The starting design is a nanobody, a single antibody domain with binding loops called CDR1, CDR2 and CDR3, and it has no well-defined place to sit on its target. That target is a SAM-dependent methyltransferase from Peptoniphilaceae, or possibly one domain of it.

Target sequence: MDYQIYFIPTPIGNLEDMTIRAINTLKKVDIIACEDTRESKKLLDYYEINKPLTSYHKFNETSKSIEIIENVKEGKTYGVITDQGMPGISDPGHILIKQCIEENVSYTILPT

Starting nanobody: EVQLVESGGGLVQAGGSLRLSCVASGITISSRLMAWYRQPPGNERDWVATIFKGKTYYADSVKGRFTVSRDNAKNTLYLQMNSLEPEDTATYYCWDNDAEIWGQGTLVTVSS

The predicted pose of the binder on its target:
């Protein structure tokens, strides 16, 4: 894995439109963060992605960002499924991206 | 069943101190990400402090005045609040990140 965190933007949480690259990336990461783990699990199962899920949304973004940063420093890799829009401006990914920059954590945003 | 029960709230004059407690049952808190949040009257719930793997994190508004800690033998999370200000008036909630649960809250009122 070339990055510690992979952001995967989706249109309004629609996982059916994920690219082959995004699917393959999610199959390789250690943990997947998403806004609604129960909803996301249905579509991830469709793609045969069997990875631990954790919630990451506006309400828990500060606490979860701390967890993610500390875990990637220990060698974990994350896929973070975010709502598509202006990257990092109006979703929970913004805080995590800021923390990546401050903590020198490598990340990329996959194309949609 | 996982439960978090907060206590220690009350009325205190500005400049005073309080210590909040959060007793956990159904989980062992020792290595988990746990946090304190607060909800001022008529406002949204705001992050206050987090403890994870022996590290502590604070909102800028409480840094230097509040201290989060835990006693693993008592399975209890604490928030020591010093130099209280009227703006600290809120219902304080304990949060466990993995279980994604809140306690019932404890009210802190800081009078001028």
């Amino acid at each position: 894995m070339d990055y510690q965190i992979y952001f995967i933007p989706t249109p309004i949480g629609n996982l059916e439109d994920m690219t082959i690259r995004a699917i393959n990336t999610l199959k390789k990461v250690d943990i997947i963060a998403c806004e609604d783990t129960r909803e996301s699990k249905k579509l991830l199962d469709y793609y045969e992605i069997n990875k631990p899920l954790t919630s990451y949304h506006k309400f828990n973004e500060t606490s979860k960002s701390i967890e993610i940063i500390e875990n990637v420093k220990e060698g974990k890799t994350y896929g973070v499924i975010t709502d598509q829009g202006m990257p990092g401006i109006s979703d929970p990914g913004h805080i995590l991206i800021k923390q990546c920059i401050e903590e020198n954590v490598s990340y990329t945003i996959l194309p949609t | 069943e996982v439960q978090l029960v907060e206590s220690g709230g009350g009325l205190v004059q500005a400049g005073g101190s309080l210590r909040l407690s959060c007793v956990a049952s159904g989980i062992t808190i020792s290595s988990r990400l746990m946090a304190w949040y607060r909800q001022p009257p008529g406002n949204e719930r705001d992050w206050v402090a987090t403890i994870f793997k022996g590290k502590t994190y604070y909102a800028d508004s409480v840094k230097g005045r509040f201290t989060v800690s835990r006693d693993n033998a008592k399975n209890t999370l604490y928030l020591q609040m010093n130099s209280l200000e009227p703006e600290d008036t809120a219902t304080y909630y304990c949060w466990d990140n993995d279980a994604e649960i809140w306690g019932q809250g404890t009210l802190v009122t800081v009078s001028s």

Every structure and binding outcome here is a prediction from a modeled interface, with nothing measured. Residues are numbered sequentially along each chain, without an antibody numbering scheme. Each variant is built on, and compared with, the best design so far, called the baseline.

The first variant, E100Y, trades a CDR3 glutamate for tyrosine. With the starting pose unsettled, the glutamate has no known partners. The variant is predicted to bind worse. Its placement is just as uncertain, so contacts cannot explain the result.

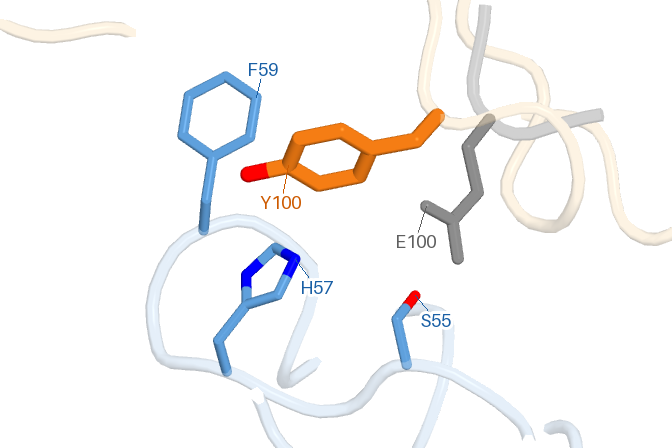
E100Y near target S55, H57 and F59, with the old side chain in gray, the new one in orange and target residues in blue. Each close-up shows one of several predicted models, with close polar atoms joined by dashes; a bond that most other predictions lack is treated as absent in the text.

Next door in CDR3, A99L enlarges an alanine that likewise has no assignable contacts. Predicted affinity rises, and this becomes the baseline. The leucine makes no consistent contact with the target, so the reason is unclear, though it may influence the loop's shape.

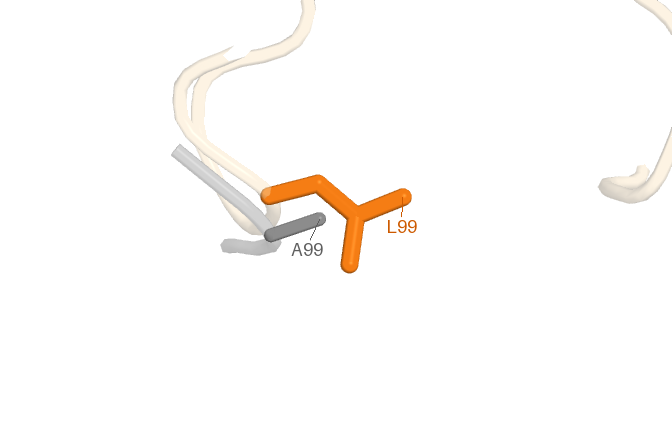
A99L, with no target residue near enough to be drawn.

D98R+L99A reverses a CDR3 charge and restores that alanine. The binder's D98 lies near the similarly negative target E67, while L99 has no regular partner. The pair comes out behind in the prediction, and the pose becomes uncertain. Arginine might seem a natural match for E67, but its effect cannot be separated from the loss of the leucine.

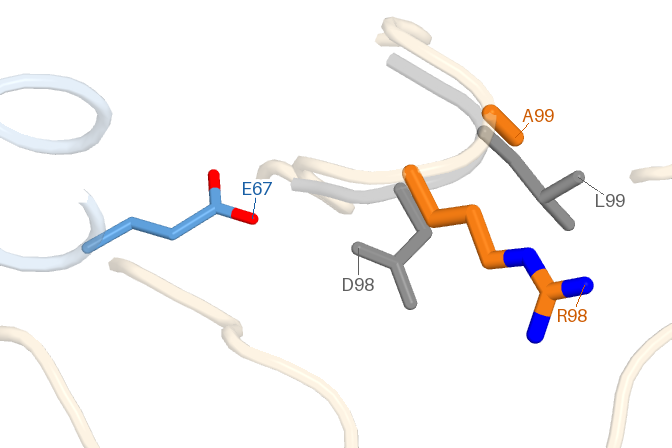
D98R+L99A, shown with target E67.

F52Y+Y57W alters two aromatic residues in CDR2. The binder's F52 rests against target E67 and E70, and its Y57 lies against I66 and E70 and hydrogen-bonds to the latter, all on one target helix. This variant is predicted to bind better, and both substitutions are kept. Y52 preserves the phenylalanine's contacts and adds a hydrogen bond to target N71. W57 gives up the hydrogen bond to E70 but still covers I66 and E70. The added hydroxyl, the broader ring or both could be responsible.

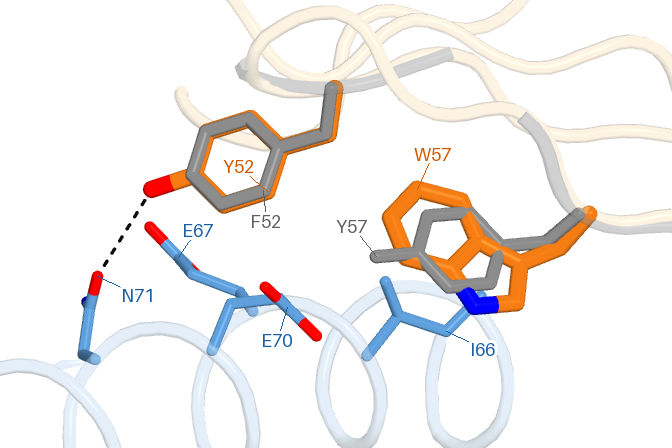
F52Y+Y57W beside target I66, E67, E70 and N71.

L33Q+Y52F makes a CDR1 position polar and removes the new hydroxyl. L33 nestles against target S63, I66 and E67, while Y52 touches E67 and E70 and bonds to N71. The combination is predicted to impair binding. Q33 finds a hydrogen bond to the backbone of S63, but F52 only grazes E67. The binder also loses the packing of K53 against target E74 and the bond from E100 to target H57. One new polar contact apparently does not repay these losses, whichever substitution causes them.

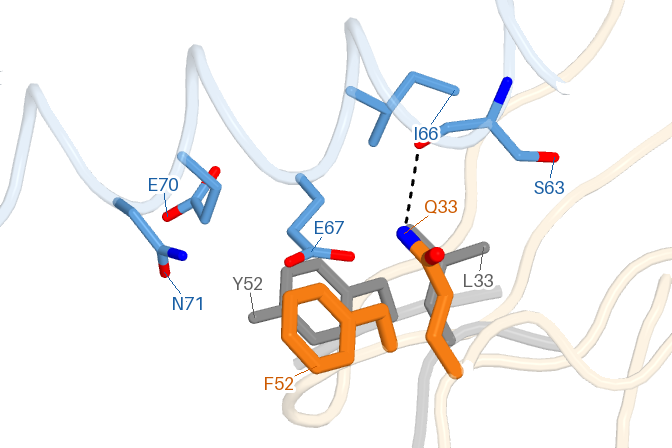
L33Q+Y52F with target S63, I66, E67, E70 and N71.

K53T shortens a CDR2 lysine that hydrogen-bonds to target N71 and lies along E74, forming a salt bridge with it. Predicted affinity falls. Threonine holds no lasting contact, and although the binder's W47 and W95 pick up packing against target I66 and N60, respectively, that is not enough. The acidic end of this helix seems to suit a long, positive side chain.

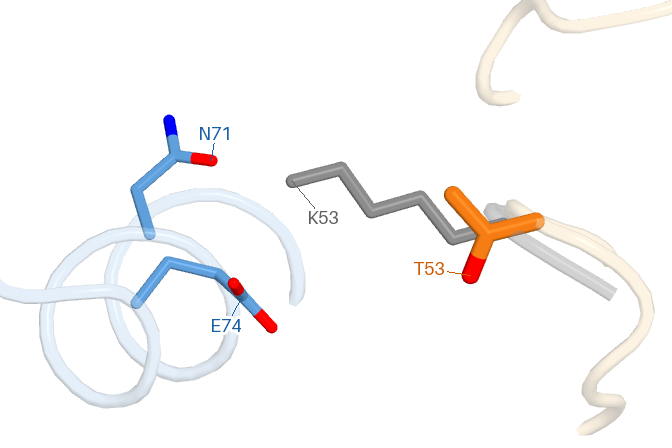
K53T next to target N71 and E74.

K55H replaces the neighboring CDR2 lysine, which forms a salt bridge with target E70. The variant is predicted to bind far worse and no longer settles into a clear pose. Histidine is shorter and mostly uncharged at neutral pH, so it is probably a poor partner for the glutamate.

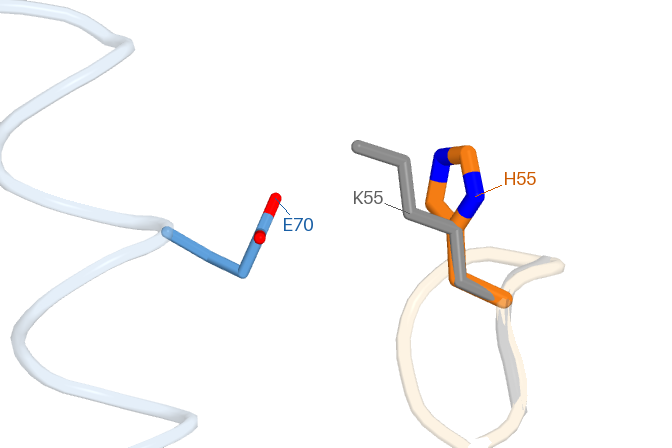
K55H alongside target E70.

T50S removes a single methyl group from a CDR2 threonine that leans on target I66. It comes out behind in the prediction. Serine only brushes S63 and I66, which suggests that the methyl supplies useful nonpolar contact with the isoleucine.

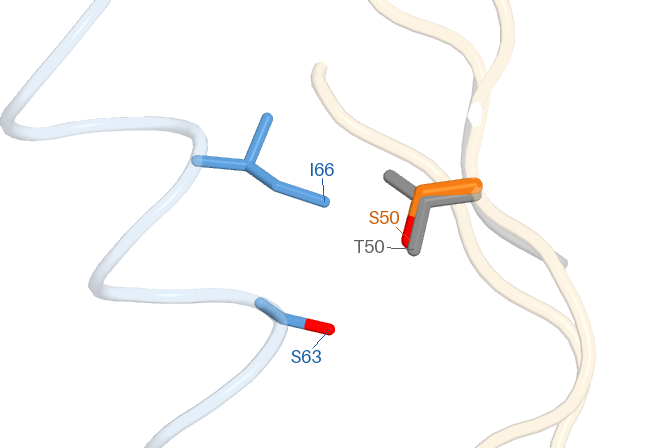
T50S near target S63 and I66.

Back in CDR3, E100N replaces a glutamate that now hydrogen-bonds to target S55 and H57. This is predicted to impair binding, and the pose is left unresolved. Asparagine can also form hydrogen bonds, but it may be too short to reach those partners.

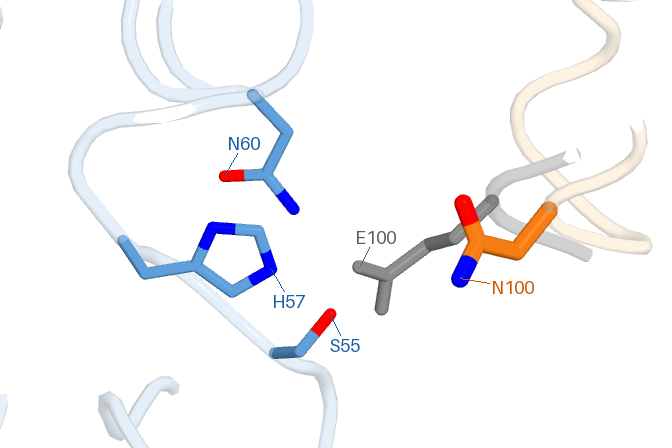
E100N with target S55, H57 and N60.

L33M puts a longer, more flexible nonpolar side chain where the binder's leucine meets target S63, I66 and E67. Predicted affinity drops. Methionine keeps I66 and E67, and the binder's W47 gains contact with I66, but Y52 loses its hold on E67, E70 and N71. Position 33 appears to affect how neighboring CDR2 sits on the helix.

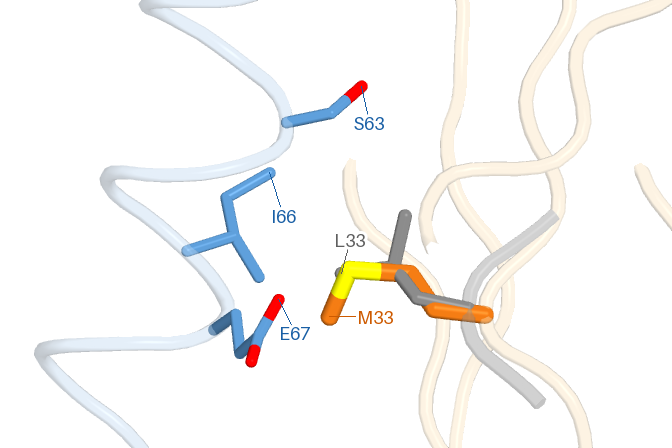
L33M against target S63, I66 and E67.

Y52Q swaps out the CDR2 ring that covers target E67 and E70 and hydrogen-bonds to N71. The variant falls far behind in the prediction, with no dependable placement. Glutamine could in principle still bond to N71, so the likely loss is the flat, rigid surface that tyrosine lays over the glutamates.

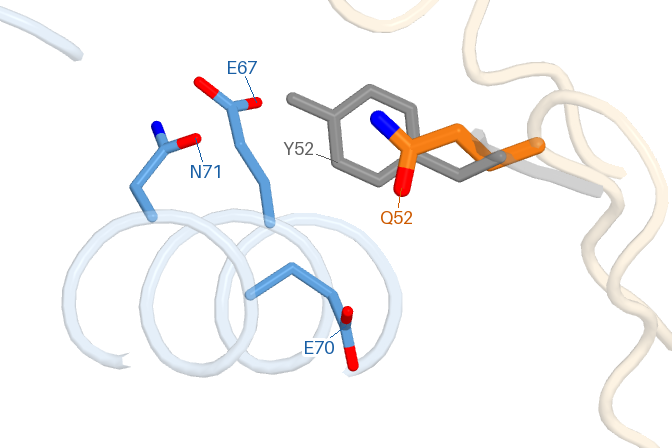
Y52Q beside target E67, E70 and N71.

L33K+A35L changes two CDR1 positions. L33 contacts target S63, I66 and E67, whereas A35 has no persistent partner. The pair is predicted to bind far worse, and the model cannot place it reliably. A charge beside the nonpolar I66, extra bulk at position 35, or both may be at fault.

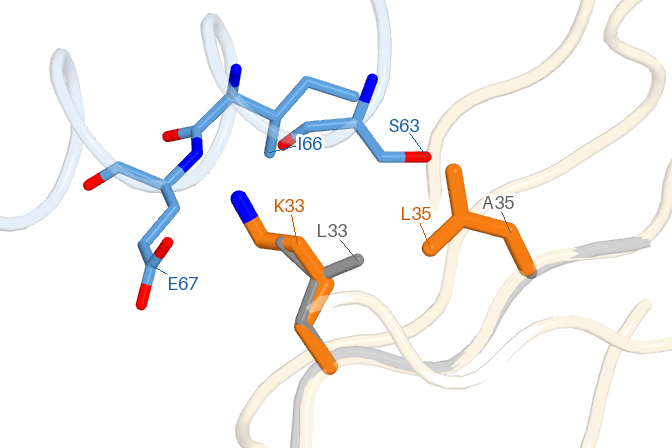
L33K+A35L laid onto the earlier design's pose, with target S63, I66 and E67.

A35I changes that same non-contacting alanine alone, to a branched, nonpolar residue. Predicted affinity falls sharply, and the pose is again uncertain. No direct contact explains this, but there may simply be no room for a larger side chain, either within the nanobody or against the target.

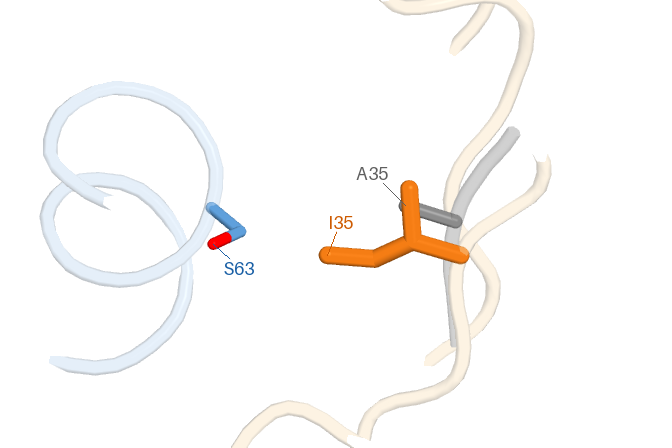
A35I near target S63.

L33A trims the leucine lying against target S63, I66 and E67 down to a methyl group. It is predicted to bind far better and becomes the baseline. Alanine itself touches only E67, but other binder residues gain: Y37 meets target S63, W47 meets I66, and T50 hydrogen-bonds to S63. The leucine may have acted as a spacer, holding the body of the nanobody off the helix. A residue can make many contacts and still be in the way.

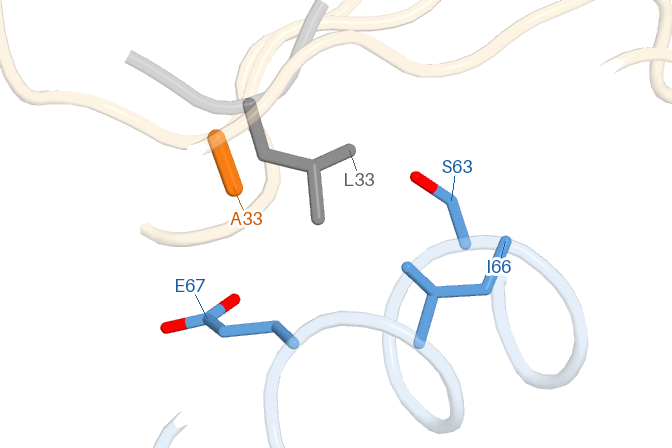
L33A with target S63, I66 and E67.

A33F+W57Y enlarges the alanine touching target E67 and shrinks the tryptophan covering I66 and E70. The variant is predicted to impair binding severely, and no clear pose emerges. Phenylalanine would fit the idea that bulk at position 33 obstructs the approach, though losing the tryptophan may also contribute.

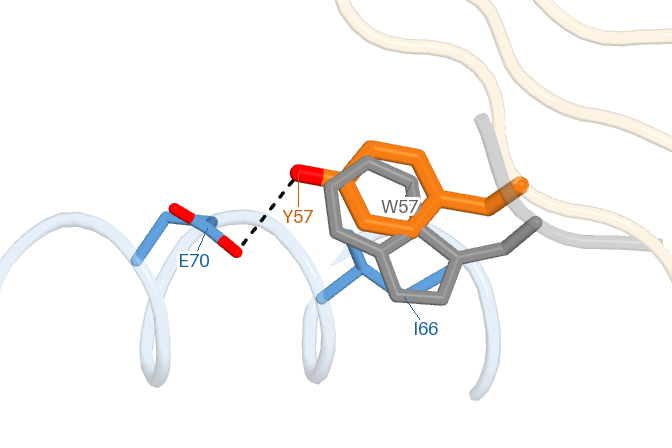
The W57Y substitution, shown with target I66 and E70.

A35T+N97Y pairs a CDR1 change with one in CDR3. The binder's A35 now just grazes target S63. Its N97 is tightly engaged, hydrogen-bonding to E67 and to the side chain and backbone of S63, lying against S63 and K64, and bonding to K64 through its own backbone. Predicted affinity drops steeply, and the placement becomes unreliable. Tyrosine is unlikely to reproduce the asparagine's compact network, but threonine also adds bulk at position 35, so neither can be singled out.

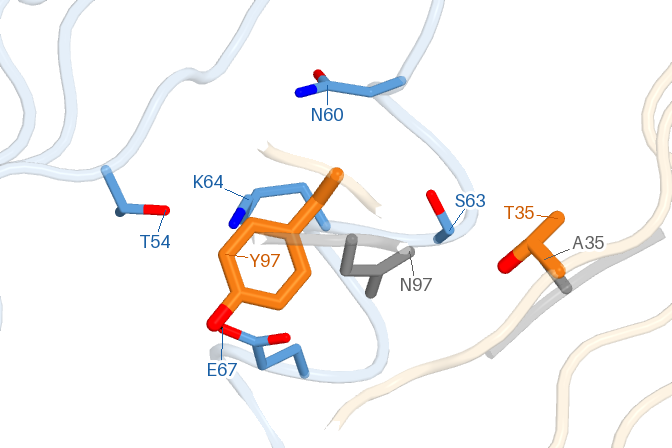
A35T+N97Y among target T54, N60, S63, K64 and E67.

D98R now appears on its own. In this baseline, the CDR3 aspartate forms a salt bridge with target K64 while remaining near E67. The variant is predicted to bind worse. Arginine makes only glancing contact with K64 and gains no bridge to E67. Pairing with the lysine seems to matter more than avoiding the nearby glutamate.

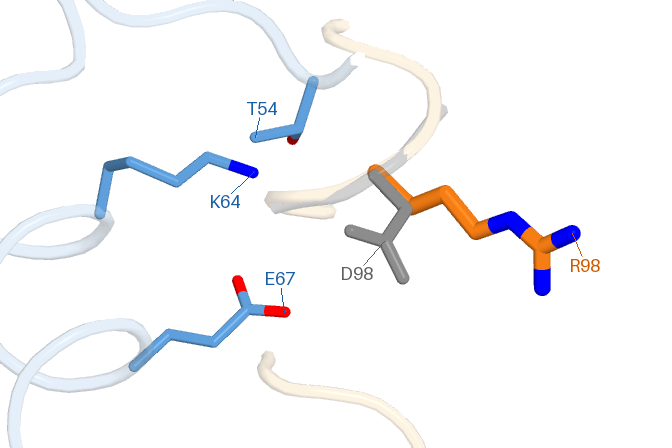
D98R near target T54, K64 and E67.

S31G+W95T+E100Y combines a CDR1 substitution with two in CDR3. The binder's S31 has no regular contact, W95 rests on target N60, and E100 hydrogen-bonds to target S55 and H57. The trio comes out ahead in the prediction, and all three are carried forward. Neither G31 nor T95 keeps in touch with the target, while Y100 lies against target S55 and hydrogen-bonds to target T37.

The surrounding contacts shift too. The backbone of N97 trades its bond to K64 for one to N60. D98 forms hydrogen bonds involving its own backbone and that of target S55, and is no longer close to E67, while the binder's Y37 leaves S63. Removing the bulky tryptophan may let CDR3 settle against the target's strand, but no single substitution can take the credit. E100Y alone was unfavorable in the starting design, so its effect may depend on its surroundings.

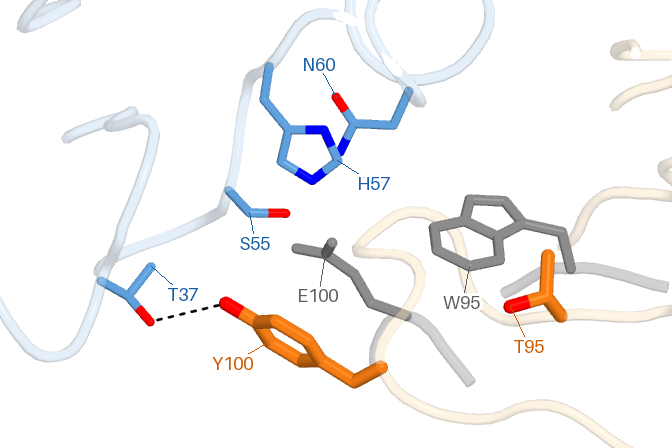
W95T and E100Y with target T37, S55, H57 and N60.

Y52K+D98S changes a residue at each end of the interface. The binder's Y52 lies across target E67, E70 and N71 and bonds to N71. D98 hydrogen-bonds to target T54 and S55, rests against S55 and forms the salt bridge with K64. This variant is predicted to bind far worse. K52 bonds to N71 and bridges to E74, but the binder's K53 loses its bond to N71 and its packing on E74, so the lysines may be competing. S98 only skims the aspartate's partners, and L99 loses contact with target H57. The new salt bridge seems a poor exchange for the ring and the CDR3 network together.

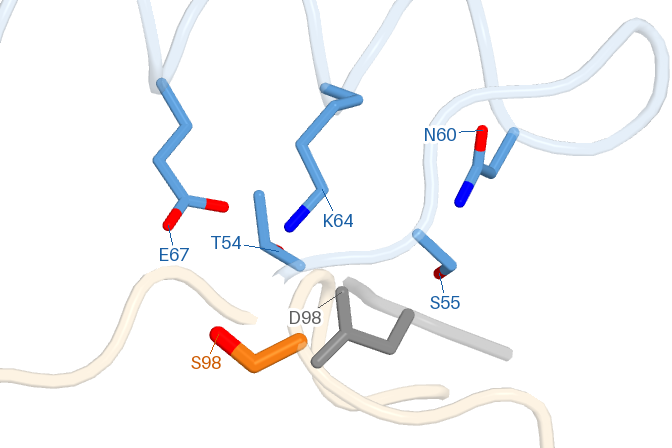
The D98S substitution with target T54, S55, N60, K64 and E67.

The best design overall carries S31G+L33A+F52Y+Y57W+W95T+A99L+E100Y. It is predicted to bind far better than the start, and its modeled interface is well defined.

Final nanobody: EVQLVESGGGLVQAGGSLRLSCVASGITISGRAMAWYRQPPGNERDWVATIYKGKTWYADSVKGRFTVSRDNAKNTLYLQMNSLEPEDTATYYCTDNDLYIWGQGTLVTVSS

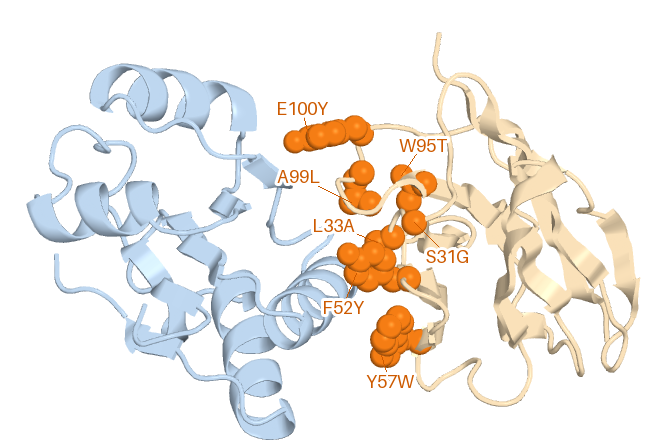
The final complex, with the target in pale blue, the binder in pale orange and the side chains that differ from the start as orange spheres.

The predictions favor a binder that lies close along the target helix from T62 to E74. Nonpolar surface suits target I66, supplied by the binder's W57 and framework W47, with T50 bonding to S63 nearby. Position 52 favors an aromatic ring over target E67 and E70 with a hydroxyl for N71. Long, positive side chains at binder positions 53 and 55 match target E74 and E70.

In CDR3, the predictions favor a compact, polar N97 bonding to target N60, S63 and E67, and an acidic D98 that pairs with K64 and bonds to the strand at T54 and S55. L99 ends up covering the target loop at H57, F59 and N60, and Y100 reaches target T37 and S55, though its support comes only from a combined change.

The changes to avoid, by these predictions, are added bulk at binder positions 33 and 35, where alanine does best, and the loss of the methyl at 50, the ring at 52 or the charges at 53, 55 and 98.